Binding TraF from Alphaproteobacteria: substitutions in a helical minibinder

The starting design is an 86-residue minibinder that lays three helices against the conjugal transfer protein TraF from Alphaproteobacteria.

Target sequence: MYPISLMLCLLATPVQASEQLGLIFVYRSDCAASRAFSSSLKAVADQYRMDVLPVSLDDRRFAEWPGTIQDHGQAQTLGIERVPFLALFDQTTGALAPITSRYLPPAHLERRIAAAIEAHHEQ

Starting design: QDIFEEIMREAYRKARAKAPGSGGGSSSWRELFLQAFADYDEETRERLREFWREFRAREDRDEDALTEEEAAAAAARAARRRRRRQ

The binder's first two helices cover a largely nonpolar patch that includes the target's Ile24, Leu53, Leu78, Phe89 and Leu96. Its third helix crosses the target's Phe85 and Pro98 and continues toward the charged loops carrying Glu81, Arg82 and Arg102. All structures here are computed, and every effect described rests on a model's scoring of the interface, with nothing measured.

The first round changes the binder's arginine 9 to lysine and phenylalanine 55 to valine. Arg9 rests against the target's Ala95, and Phe55 against its Pro98 and Thr100. The pair is expected to hurt, and the model cannot place the binder reliably. Losing the aromatic ring is a plausible cause, but the two substitutions are not separated.

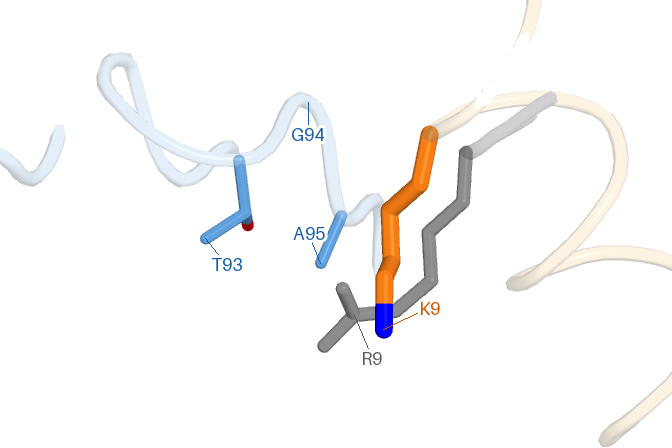
Arginine 9 to lysine near the target's Thr93, Gly94 and Ala95, with the old side chain gray, the new one orange and target residues blue. In every panel, a dashed line is a polar contact in that particular model; a bond that most other predictions lack is treated as absent in the text.

The next round, again on the starting design, changes tryptophan 52 to methionine and glutamate 59 to glutamine. Trp52 lies against the target's Gly79, Ile80, Phe85 and Pro98 and hydrogen bonds to the Leu78 backbone. Glu59 forms a salt bridge with the target's Arg82 and hydrogen bonds to Thr100 and Ser101. This design comes out ahead in the prediction and becomes the running best. Met52 keeps the packing without the backbone bond, while Gln59 keeps the hydrogen bonds without the salt bridge. Neither can take the credit alone.

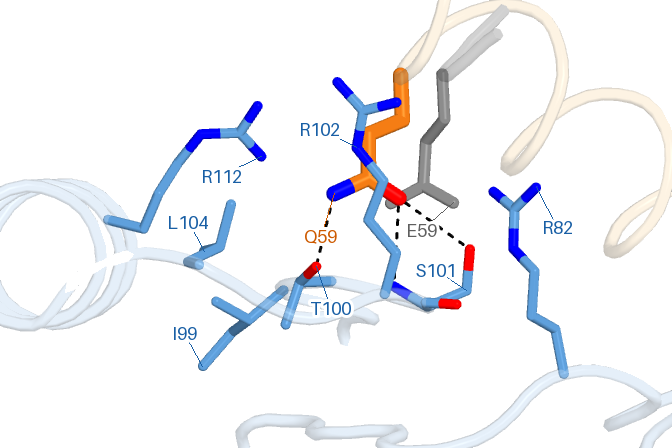
Glutamate 59 to glutamine, with the target's Arg82, Thr100, Ser101 and Arg102.

Phenylalanine 33 to tryptophan is then combined with methionine 52 to glutamate. Phe33 touches the target's Ile24, Leu53, Phe89 and Leu96, and Met52 covers the site around Phe85. By the model, this variant is far less likely to bind, and no dependable complex emerges. Crowding at position 33, a charge against nonpolar groups at 52, or both could be responsible.

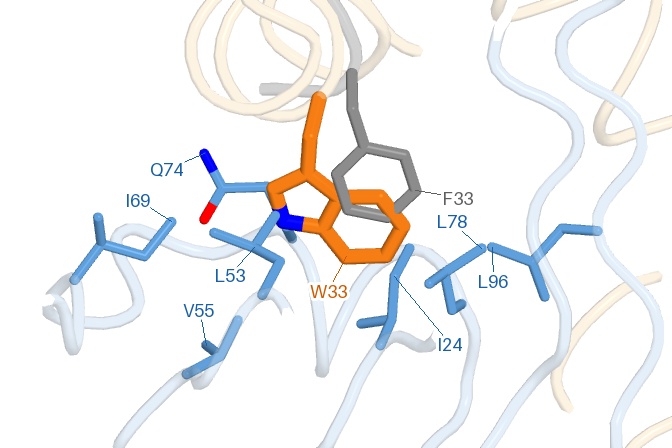
Phenylalanine 33 to tryptophan, with the target's Ile24, Leu53, Leu78 and Leu96.

Methionine 8 to valine alters a first-helix residue touching the target's Leu78 and Leu96. The result is superior by the score, and the substitution is kept. Val8 reaches only Leu96, while the binder's Phe33 picks up the target's Gln74 and Leu78. The shorter side chain may let the second helix settle closer.

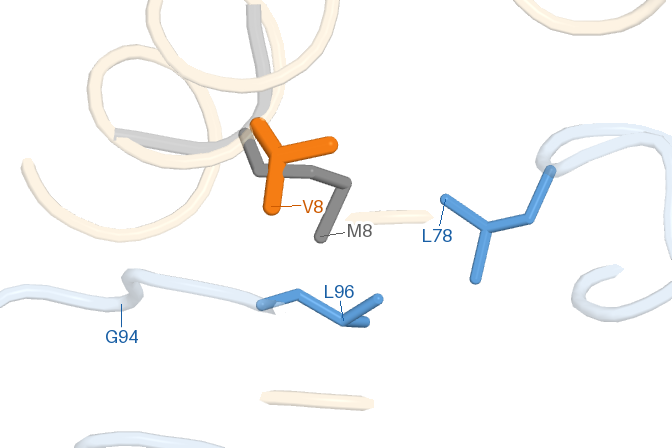
Methionine 8 to valine, with the target's Leu78, Gly94 and Leu96.

The following round changes phenylalanine 51 to methionine, where the ring sits against the target's Pro98. It is expected to hurt badly. Met51 holds no consistent contact with the target. Aromatic faces pack well on proline rings, and a flexible chain appears to be a poor replacement.

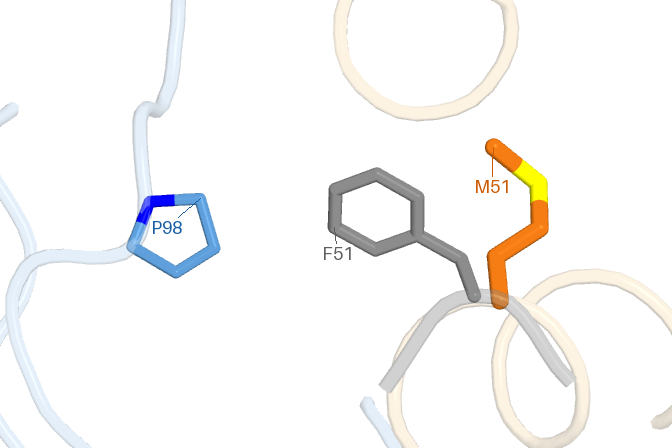
Phenylalanine 51 to methionine, with the target's Pro98.

Arginine 30 to tyrosine comes together with glutamine 59 to glutamate. Arg30 touches the target's Leu53 and hydrogen bonds to the Gly67 backbone, while Gln59 bonds to Thr100 and Ser101. The combination falls behind the running best in the prediction. Tyr30 retains only Leu53, and Glu59 restores the salt bridge to Arg82. That bridge is not enough to carry the pair, though either substitution could be the costly one.

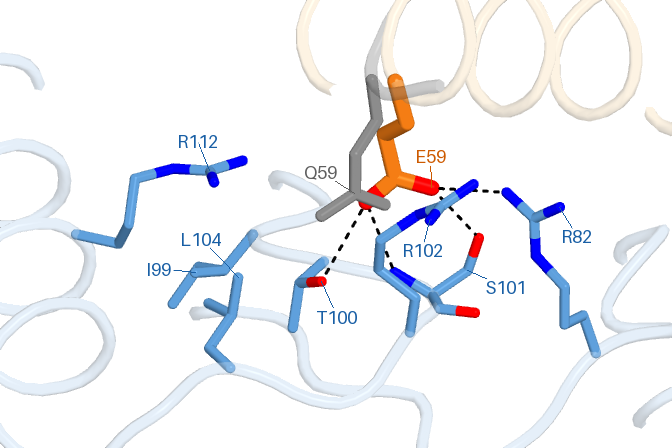
Glutamine 59 to glutamate, with the target's Arg82, Thr100, Ser101 and Arg102.

Phenylalanine 4 to glutamate replaces a ring lying on the target's Leu96. The variant is far inferior by the score, and its position on the target becomes uncertain. A carboxylate is probably costly to strip of water beside a leucine.

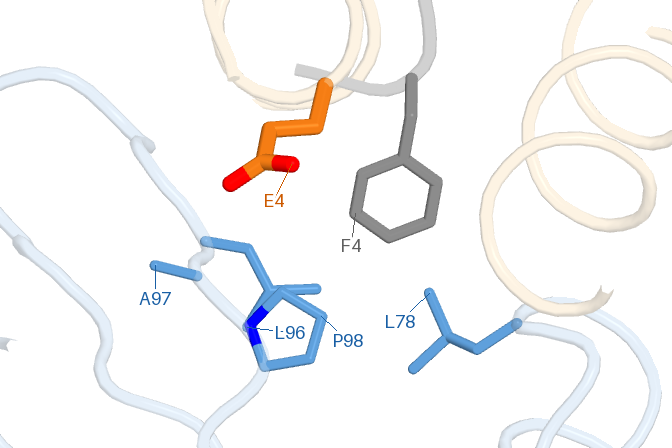
Phenylalanine 4 to glutamate, with the target's Leu78, Leu96 and Pro98.

Phenylalanine 4 to asparagine tests the same contact with the target's Leu96 using a neutral polar group. The model rates it less likely to bind than the running best. Asn4 makes no lasting target contact. Both replacements suggest that this position needs nonpolar bulk, with charge adding a further penalty.

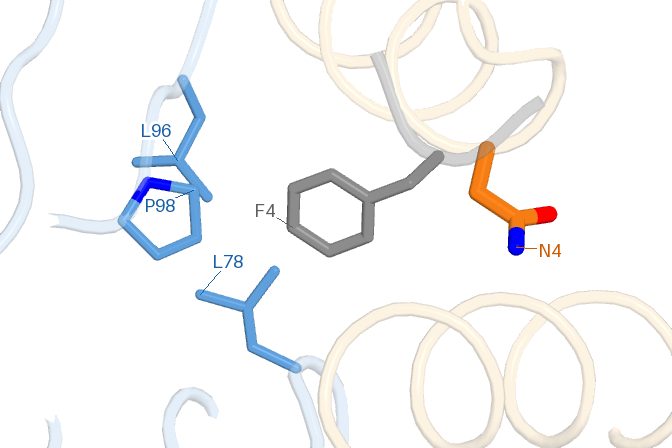
Phenylalanine 4 to asparagine, with the target's Leu78, Leu96 and Pro98.

Arginine 16 to glutamate reverses the charge of a residue that hydrogen bonds to the backbone of the target's Thr92. The design comes out behind in the prediction. Glu16 only grazes Thr92, probably because it is shorter and cannot donate a hydrogen bond to a backbone carbonyl.

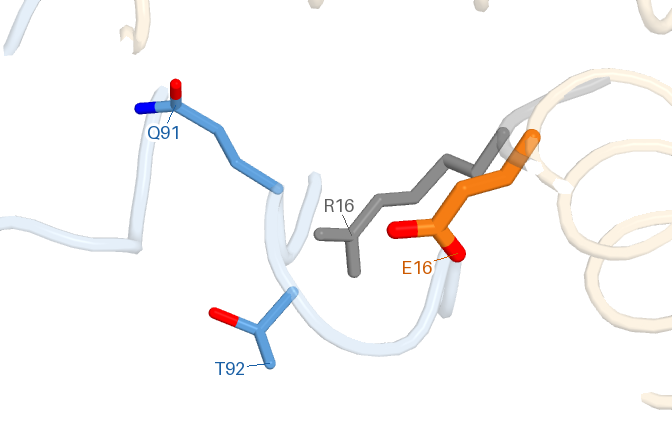
Arginine 16 to glutamate, with the target's Gln91 and Thr92.

Another round changes methionine 52 to isoleucine. In the running best, Met52 contacts the target's Gly79, Phe85 and Pro98. The substitution is expected to hurt. Ile52 keeps the first two but loses Pro98, suggesting that reach and shape matter here as well as nonpolar character.

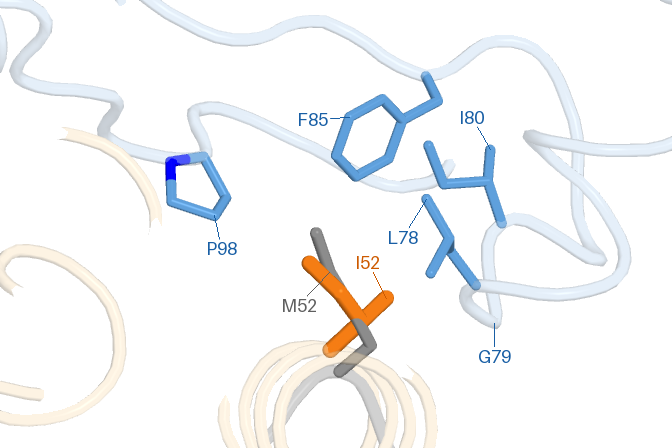
Methionine 52 to isoleucine, with the target's Gly79, Phe85 and Pro98.

Tryptophan 29 to glutamate replaces a side chain that spans the target's Gly22, Ile24, Asp51, Leu53, Phe89 and Gln91 and hydrogen bonds to Asp51. Binding is much less likely by the model, which finds no convincing arrangement of the two chains. The likely cause is the loss of a broad nonpolar surface, compounded by a negative charge near Asp51.

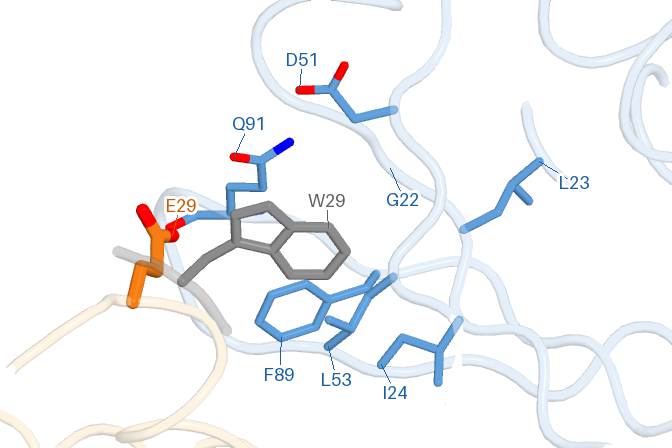
Tryptophan 29 to glutamate, with the target's Ile24, Asp51, Leu53, Phe89 and Gln91.

Methionine 52 to glutamine puts a polar chain of similar length where Met52 meets the target's Gly79, Phe85 and Pro98. By the score, it is greatly inferior. Gln52 hydrogen bonds to the target's Leu78 backbone and still touches Gly79, but leaves Phe85 and Pro98. Nonpolar coverage of that pair seems worth more than the added bond.

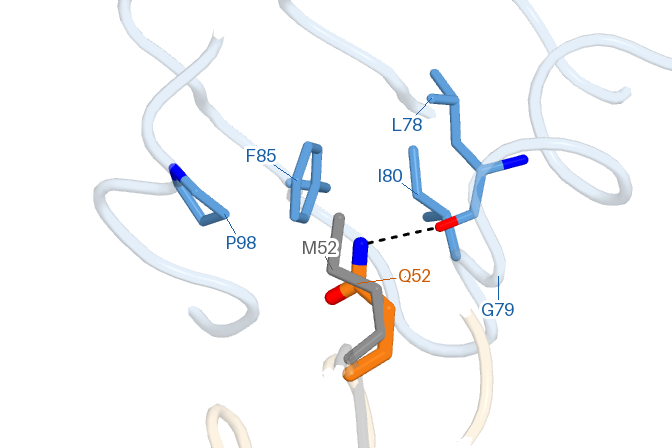
Methionine 52 to glutamine, with the target's Leu78, Gly79, Phe85 and Pro98.

Arginine 30 to lysine keeps the positive charge of a residue touching the target's Leu53 and Gly67 backbone. It is expected to help, and this design takes over as the running best. Lys30 stays on Leu53, trades the Gly67 bond for one to the Val52 backbone, and forms a salt bridge with the target's Asp51. Its compact charged tip probably fits this acidic edge better.

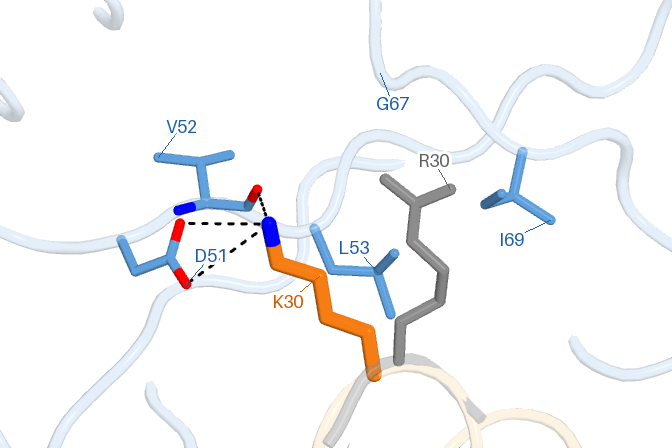
Arginine 30 to lysine, with the target's Asp51, Val52, Leu53 and Gly67.

Leucine 48 to asparagine changes a third-helix residue resting on the target's Thr77 and Leu78. The variant comes out ahead in the prediction and is carried forward. Asn48 still touches Leu78 and adds a hydrogen bond to the Thr77 backbone. A smaller polar residue may suit the exposed backbone where this target helix ends.

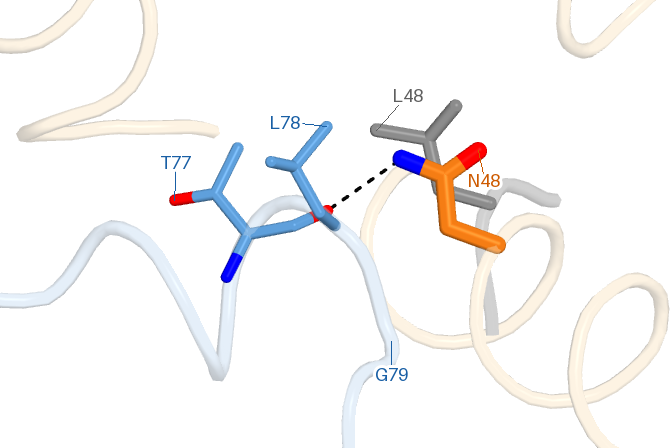
Leucine 48 to asparagine, with the target's Thr77, Leu78 and Gly79.

Phenylalanine 33 to valine shrinks a residue that now contacts the target's Ile24, Leu53, Leu78, Phe89 and Leu96. The score is about level, so Phe33 stays. Val33 retains only Leu53 and Phe89, while the binder's Val8 regains contact with the target's Leu96. The contacts do not fully explain why so much lost packing costs so little.

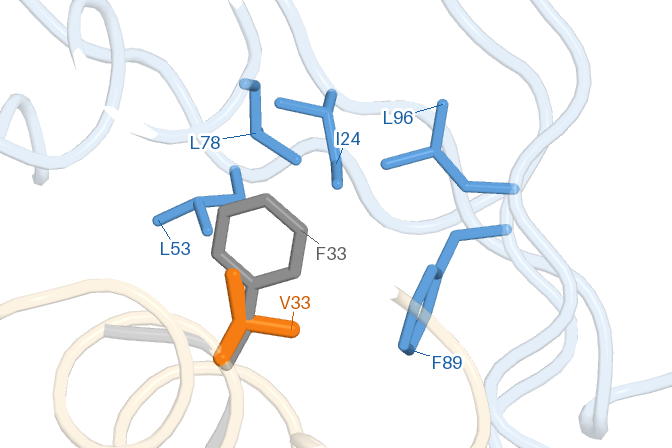
Phenylalanine 33 to valine, with the target's Ile24, Leu53, Leu78, Phe89 and Leu96.

Asparagine 48 to serine shortens the side chain that bonds to the target's Thr77 backbone and touches Leu78. The model finds binding about equally likely, and Asn48 is retained. Ser48 keeps Leu78 but lacks the hydrogen bond. The earlier gain over leucine may therefore owe more to small size or polarity than to that particular bond.

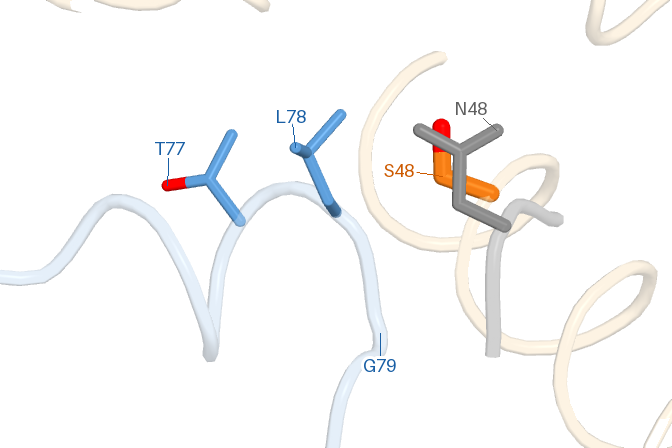
Asparagine 48 to serine, with the target's Thr77, Leu78 and Gly79.

Glutamate 70 to lysine reverses a charge far along the third helix, where Glu70 hydrogen bonds to the target's His108. It is expected to make little difference and is not adopted. Lys70 has no persistent target contact, so this peripheral bond appears dispensable.

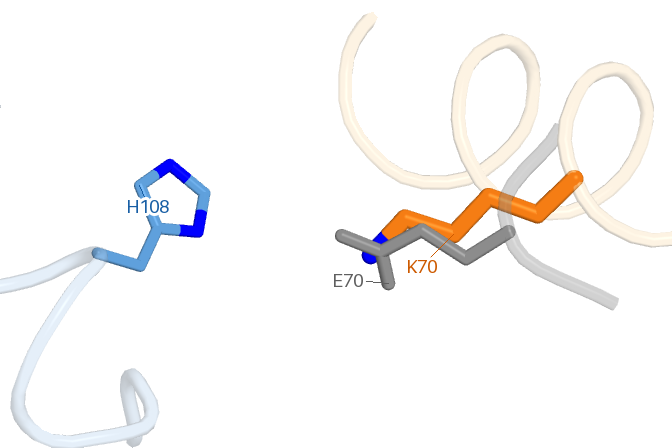
Glutamate 70 to lysine, with the target's His108.

The best design overall carries methionine 8 to valine, arginine 30 to lysine, leucine 48 to asparagine, tryptophan 52 to methionine and glutamate 59 to glutamine. It comes out far ahead of the starting design in the prediction, with a confidently modelled interface.

Final design: QDIFEEIVREAYRKARAKAPGSGGGSSSWKELFLQAFADYDEETRERNREFMREFRARQDRDEDALTEEEAAAAAARAARRRRRRQ

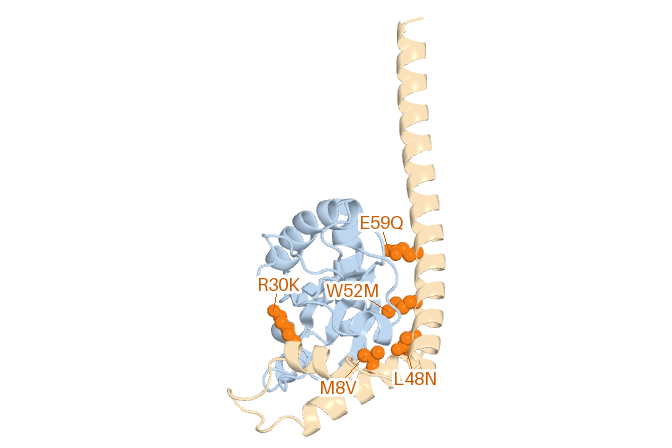
The whole final complex, with the target pale blue, the binder pale orange and the side chains that differ from the start as orange spheres.

The predictions favor a binder anchored by nonpolar side chains. The binder's Trp29 covers the target's Ile24, Leu53 and Phe89, its Phe4 rests on Leu96, and its Phe51 lies against Pro98. Binder position 52 favors a long nonpolar chain such as methionine that reaches both Phe85 and Pro98. Phe55 is also worth keeping, although it was only changed as part of a pair. More bulk is not always preferred, since valine is better than methionine at position 8 and about matches phenylalanine at 33.

Around that core, the model favors lysine at binder position 30 beside the target's Asp51, arginine at 16 for the Thr92 backbone, and a small polar residue at 48 near Thr77. Glutamine at 59 fits against the target's Thr100 and Ser101, though its own contribution is unresolved, and position 70 tolerates either charge. The substitutions to avoid, by these predictions, are polar or acidic residues at 4 and 52, an acid at 16 or 29, isoleucine at 52 and methionine in place of the ring at 51.